Q: The target is a polymerase nucleotidyl transferase domain-containing protein from Aspergillus, possibly just one domain of it: MAGLSDNVLRAALRAAAMALILSLQAMPELRGVHVAIIGGLAVQHYVGNRRRTSDVDVLLFSPDYSIDTRRIRKELVSRFSHLFMECADPLFFKYRHGDSTHLVQVDLIPQYLVCFGAAVRQTRLN

The starting design is a 79-residue minibinder: DDEYDRYLRVFKKIVKGIDYPGAEEIAKKIVKFFKEEFKEFDDKDELEADFDVFVDFLRDVLSEDDYKRFLKRLKEVEQ

Predicted structure:
């Protein structure tokens, strides 16, 4: 993400969030799971460009069962290989911009690690 | 914004023309997500980036034949 303009960074982060929602919605085993964008992207949404972030932090939670984020990220890479990859440890969204591909880090966060004070909205997967 | 609404109409037409179960519901979730999470849907370049994500998503979920039909439909709509 180093070297991107603020406008390109914002577009990349939004595209990553969209890619994640689309992909998770297409996984029938995640029926009923809630997805919330949290952390720096949520802060950037409220305060505009005052605070820069370079990754997408996403909370996954269910009232009915425990979420295995390690399995979900492996399935994202396996089933949506045009959108995601793993490199060493992190999960990345592959953002195509012009002739270049930029990697946007995506962090899948289980609900037990997160205070909900910064998360504003959720969407329920069907 | 008229430009954003035009892109949404084109996007919905493309999704509706694809024989992919749940495509229209996914389109509704995309629209709802961007209306609720990102209030800055005026930026044309950001909407094009979002559309590219959707194209790559379809590449992963559609059969090769359905994806070819989608690409043909896309060219027809964009002309």

What does the site look like?

A: It centers on a target helix running from about Asn7 to Ala26, with the Phe80 to Leu83 loop and strand residues such as Tyr95 and Arg96 nearby. All the structures and binding effects discussed here are computed, and none is measured.

Q: The first step is F38Y, in the binder's second helix. What happens?

A: It underperforms the start in silico. Neither version docks convincingly, so contacts cannot explain the difference. The start remains the working design.

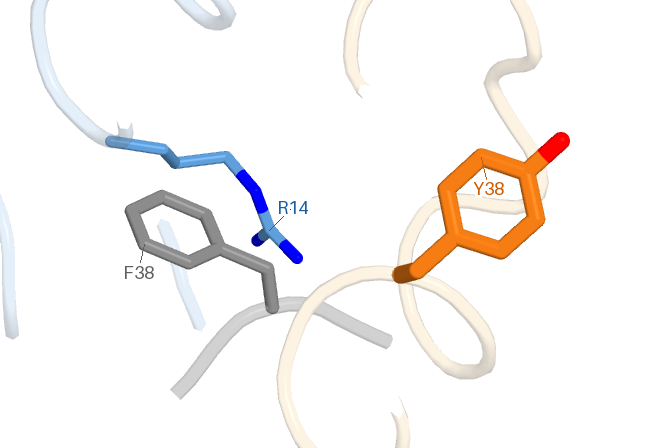
F38Y near target Arg14, with the old binder overlaid on the new pose, the old side chain gray, the new one orange and the target blue. In every panel, a dashed line is a polar contact in that particular model; some don't hold up in repeat predictions, and the text doesn't count them.

Q: What about D42E+D50F+V61L, in a loop and the third helix?

A: The modelled interface improves greatly, and this becomes the working design. A defined pose appears, with binder Phe50 against target Arg14, Ala15 and Met18, a surface that plausibly suits a ring better than a carboxylate. Leu61 grazes target Ala26 and Glu42 has no stable partner, but no mutation can be credited alone.

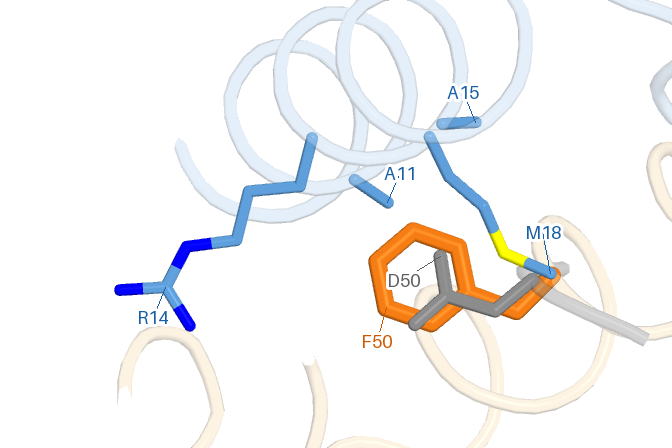
D50F beside target Ala11, Arg14, Ala15 and Met18.

Q: And R59T, in the third helix?

A: It is predicted to bind far more weakly. Binder Arg59 lies against target His82 and hydrogen-bonds to it, whereas the threonine variant has no reliable placement. A short, branched side chain may lack the reach and suit the helix poorly.

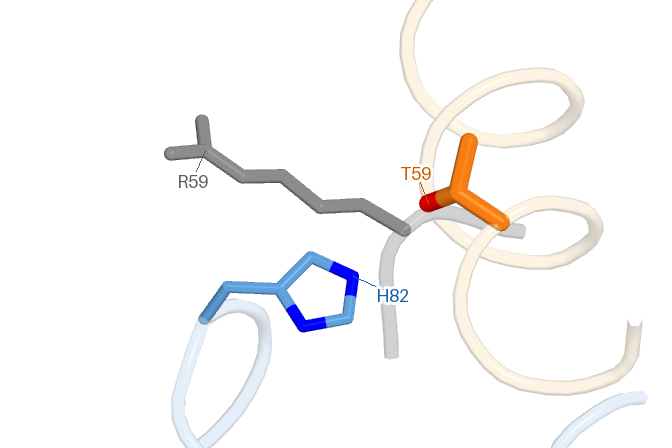
R59T beside target His82.

Q: How does the loop mutation F41A fare?

A: It is expected to enhance affinity and is kept. Both side chains only brush target Arg14, but the pose shifts. Binder Phe33 meets target Leu22, Glu37 meets target Met18, and Glu42 forms a salt bridge with target Arg10, while Phe57 leaves target Ser23. Removing bulk may let the binder settle better.

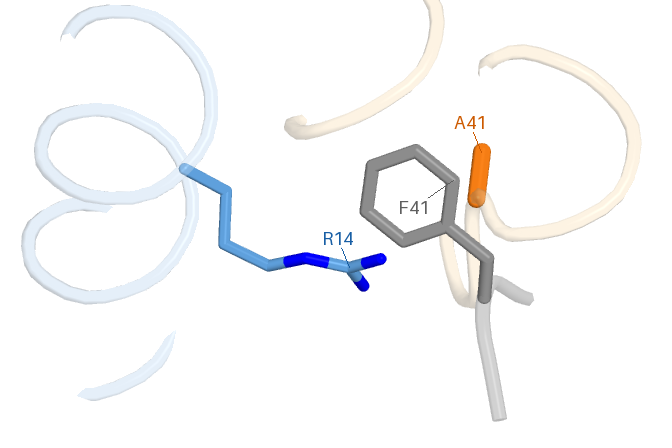
F41A near target Arg14.

Q: What does D45E+F57I+R59Q do in the third helix?

A: The modelled interface deteriorates. Glu45 rests on target Val8, which aspartate only skimmed, and Gln59 adds a hydrogen bond to target His82, but Ile57 loses phenylalanine's contact with target Ala26. The cause cannot be singled out.

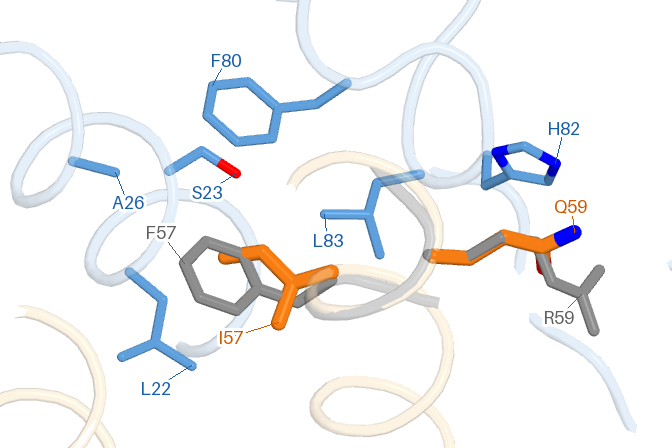
F57I and R59Q with target Leu22, Ala26, Phe80, His82 and Leu83.

Q: And D60Q, further along that helix?

A: A large drop in affinity is expected. Binder Asp60 sits against target Phe80 and His82, hydrogen-bonding to that histidine and to the backbone of target Ser81 and His82. With glutamine, the pose becomes uncertain, suggesting that this loop favors a compact, charged acceptor.

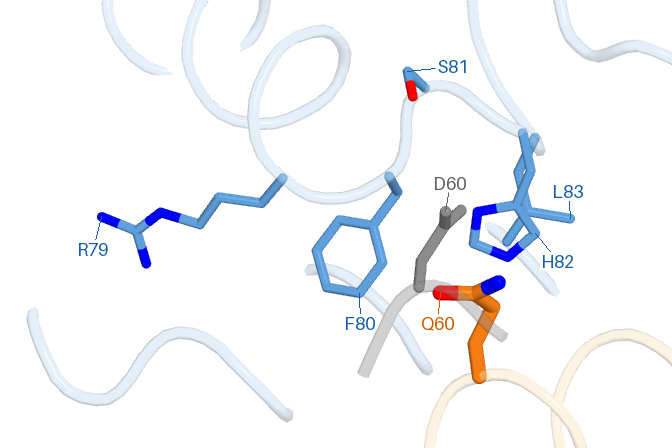
D60Q beside target Arg79 through Leu83.

Q: What comes of E37K+R59V+D60E?

A: It underperforms badly in silico, with no dependable pose. Binder Glu37 had touched target Met18 and paired with target Arg121, which lysine might repel. Both residues facing target His82 change too, so there are several suspects.

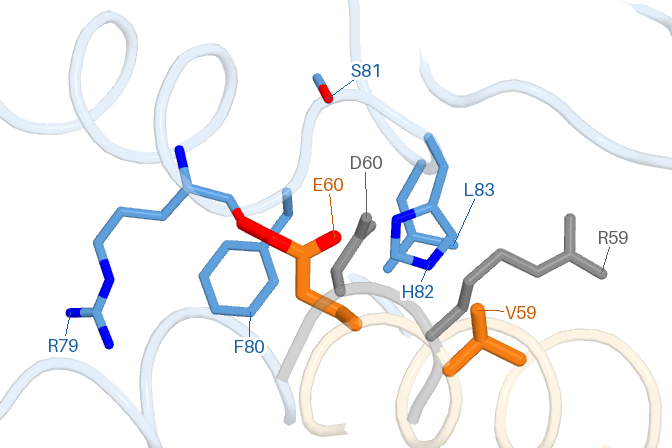
D60E and R59V beside target Arg79 through Leu83.

Q: How about A49V, in the third helix?

A: Weaker binding is predicted. Either residue touches target Tyr95, but contacts rearrange elsewhere: salt bridges form to target Arg14, while some packing on target Met18, Leu22 and Arg96 disappears. The extra bulk may disturb the fit.

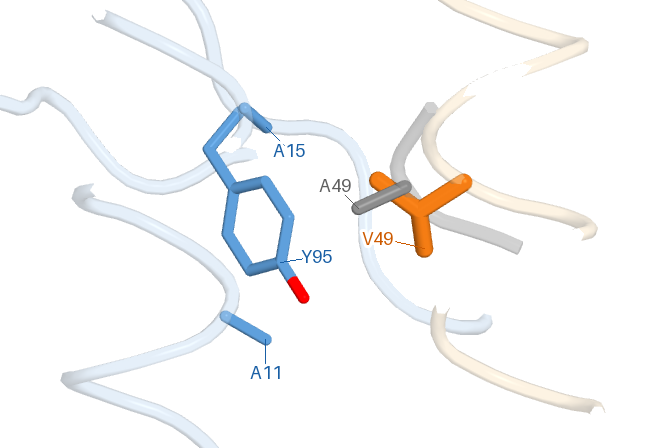
A49V with target Ala11, Ala15 and Tyr95.

Q: And E46Y, a turn earlier?

A: This is expected to reduce affinity. Tyrosine still lies against target Ala11 and Arg14, but gives up glutamate's salt bridges to target Arg10 and Arg14, and the pose moves. Negative charge probably matters here.

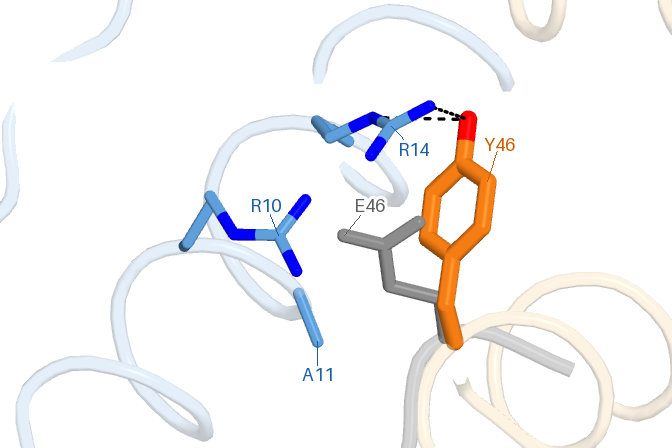
E46Y with target Arg10, Ala11 and Arg14.

Q: What happens with R59F?

A: It underperforms the working design in silico. The ring touches target His82 as arginine does, so local contacts offer little explanation. Elsewhere, some contacts with target Arg14, Met18 and Leu22 are lost.

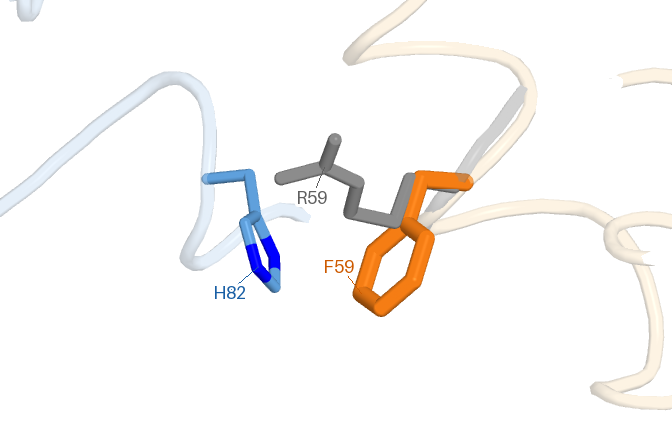
R59F beside target His82.

Q: And the combination E42Y+A49I+V53Y?

A: The modelled interface deteriorates sharply, leaving no clear pose. Binder Glu42 had paired with target Arg10, Ala49 had touched target Tyr95, and Val53 had nestled among target Ala15, Met18, Ala19 and Phe93. Crowding and the lost charge could both contribute.

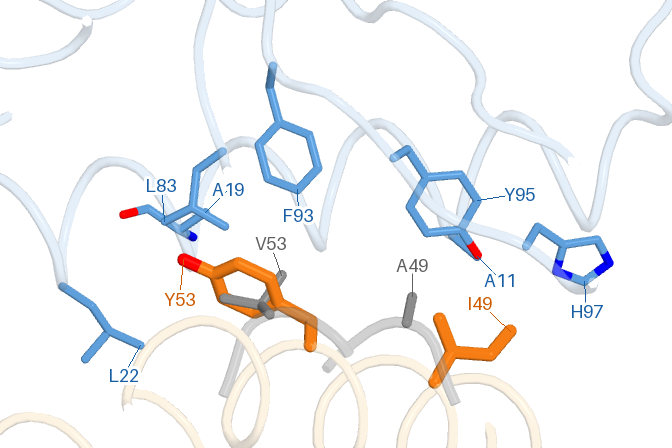
V53Y and A49I with target residues including Ala19, Phe93 and Tyr95.

Q: What does D60R do?

A: It is predicted to bind much more weakly and no longer docks reliably. Arginine cannot replace aspartate as a hydrogen-bond acceptor at the target loop. Together with D60Q, this suggests a specific need for aspartate.

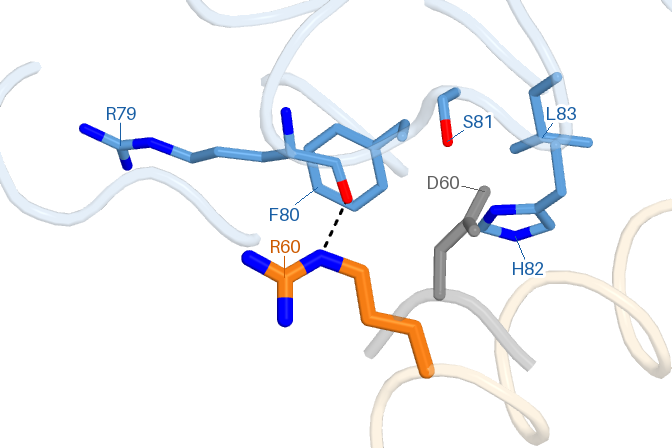
D60R beside target Arg79 through Leu83.

Q: How does E46Y+D52I+F57W fare, all in the third helix?

A: It is expected to reduce affinity greatly, and its placement is unresolved. Two salt-bridging acids go, including binder Asp52, the partner of target Arg96. Tryptophan may also overfill the space that Phe57 occupies among target Leu22, Ala26, Phe80 and Leu83.

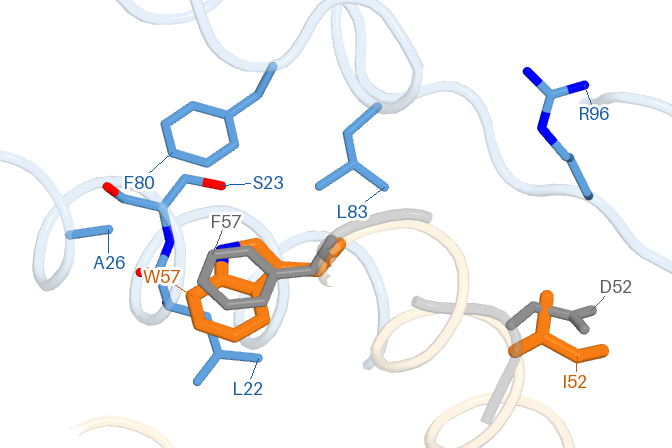
F57W and D52I with target Leu22, Ala26, Phe80, Leu83 and Arg96.

Q: What about E40I+F57I+R59Q, spanning the second and third helices?

A: It outperforms the working design in silico and replaces it. Binder Glu40 had a backbone hydrogen bond to target Arg14, while Ile40 has no lasting contact. Ile57 touches target Leu22 and Leu83, and Gln59 hydrogen-bonds to target His82. Binder Phe33 leaves the target helix and the first helix engages, with Glu3 pairing with target Arg14 and Tyr4 covering target Met18 and Ile21. Since F57I+R59Q underperforms alongside D45E, the difference seems to lie in gaining Ile40, keeping Asp45, or both.

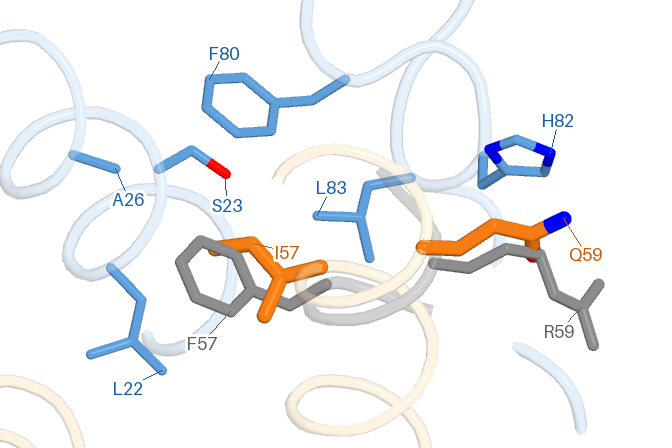
F57I and R59Q with target Leu22, Ser23, Phe80, His82 and Leu83.

Q: And K12R, in the first helix?

A: Tighter binding is predicted, so it joins the working design. Lysine simply rests against target Gln25. Arginine keeps that contact and hydrogen-bonds to both Gln25 and the backbone of target Arg124, probably because its broad guanidinium group can serve two acceptors.

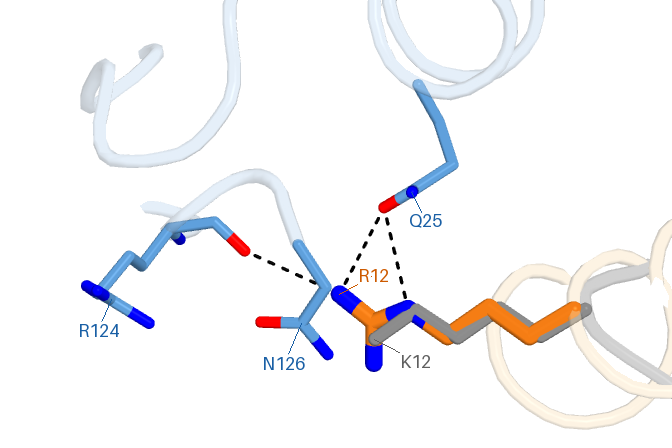
K12R with target Gln25, Arg124 and Asn126.

Q: What does Y4E do in that same helix?

A: The modelled interface deteriorates severely. Binder Tyr4 covers target Met18 and Ile21 and hydrogen-bonds to the backbone of target Arg14, while glutamate holds no contact. A ring with a polar tip appears to suit this greasy patch far better than a charge.

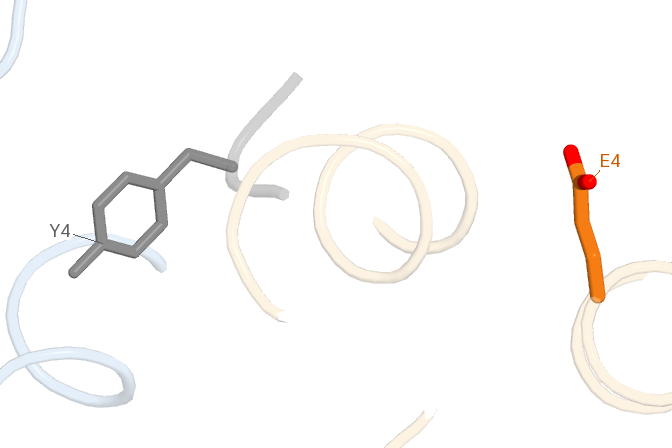
Y4E, with the old binder overlaid on the new pose.

Q: How about D1E+D56L+I57K?

A: It is predicted to bind far more weakly, without a trustworthy pose. Binder Asp1 had no regular partner, but Asp56 had paired with target Arg96, and Ile57 had sat among target Leu22, Ser23, Phe80 and Leu83. Breaking a salt bridge and burying lysine are both plausible costs.

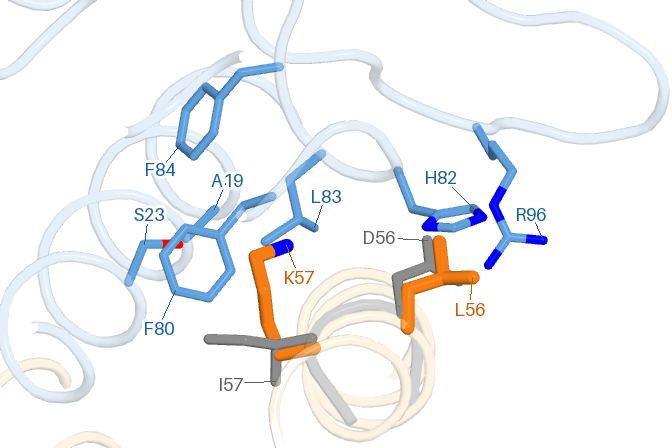
I57K and D56L overlaid on the earlier pose, near target Ser23, Phe80, Leu83 and Arg96.

Q: And D1W+Y7M+E46I?

A: This step underperforms by a wide margin in silico and cannot be placed with confidence. It removes binder Tyr7's ring from target Met18 and Glu46's charge from target Arg14. Either might matter, and an effect of the terminal tryptophan cannot be excluded.

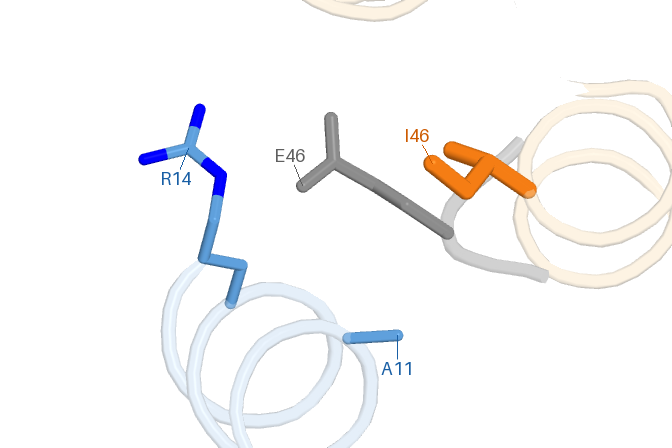
E46I overlaid on the earlier pose, near target Ala11 and Arg14.

Q: What happens with Q59E?

A: Much lower affinity is expected. Binder Gln59 touches and hydrogen-bonds to target His82, yet similarly sized glutamate leaves the docking uncertain. It may be unfavorable to lose a hydrogen-bond donor or to add another acid beside binder Asp56 and Asp60.

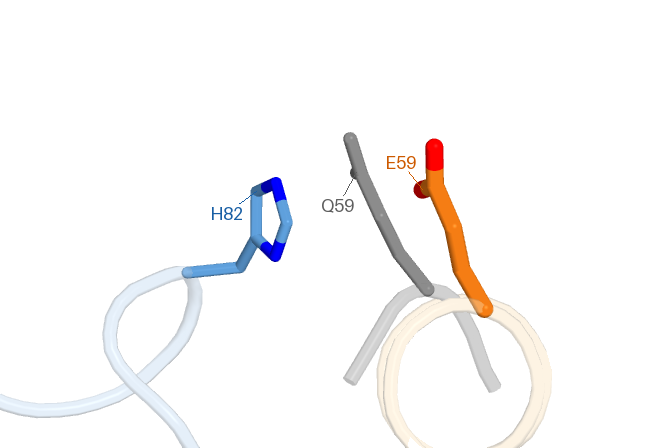
Q59E beside target His82.

Q: Which design is best overall?

A: The one carrying K12R+E40I+F41A+D42E+D50F+F57I+R59Q+V61L. It has a confidently modelled interface and is predicted to bind far more tightly than the start.

Its sequence is: DDEYDRYLRVFRKIVKGIDYPGAEEIAKKIVKFFKEEFKIAEDKDELEAFFDVFVDILQDLLSEDDYKRFLKRLKEVEQ

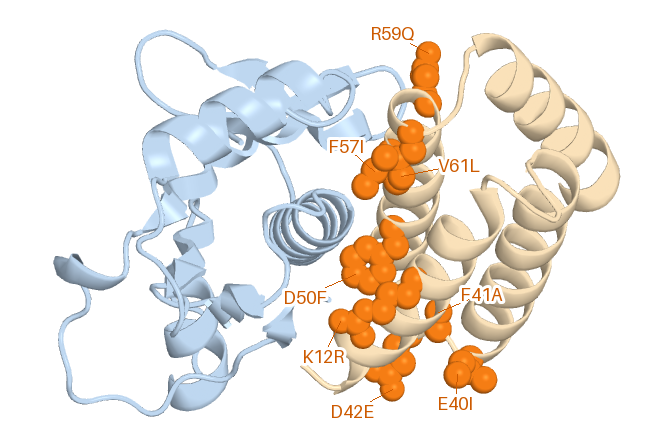
The final complex, with the target pale blue, the binder pale orange and side chains that differ from the start as orange spheres.

Q: So what does this target want from a binder?

A: The predictions favor hydrophobic coverage of the target helix around Met18, Ile21 and Leu22. The binder's first helix supplies Tyr4, Tyr7, Leu8 and Phe11, and its third supplies Phe50, Val53, Phe54 and Ile57, with Leu61 reaching target Ala26 and Phe80. Among these, only Tyr4 is tested alone.

Around that core, they favor specific polar partners: acids at binder positions 3 and 46 for target Arg14, acids at 52 and 56 for target Arg96, arginine at 12 for target Gln25 and the Arg124 backbone, and aspartate at 60 with glutamine or arginine at 59 for the target's His82 loop.

They disfavor replacing binder Asp60, putting glutamate at 4 or tyrosine at 46, and using threonine, phenylalanine or glutamate at 59. Position 49 seems best kept small. Combined mutations also suggest, less firmly, avoiding a bulky ring at 53 and lysine or tryptophan at 57.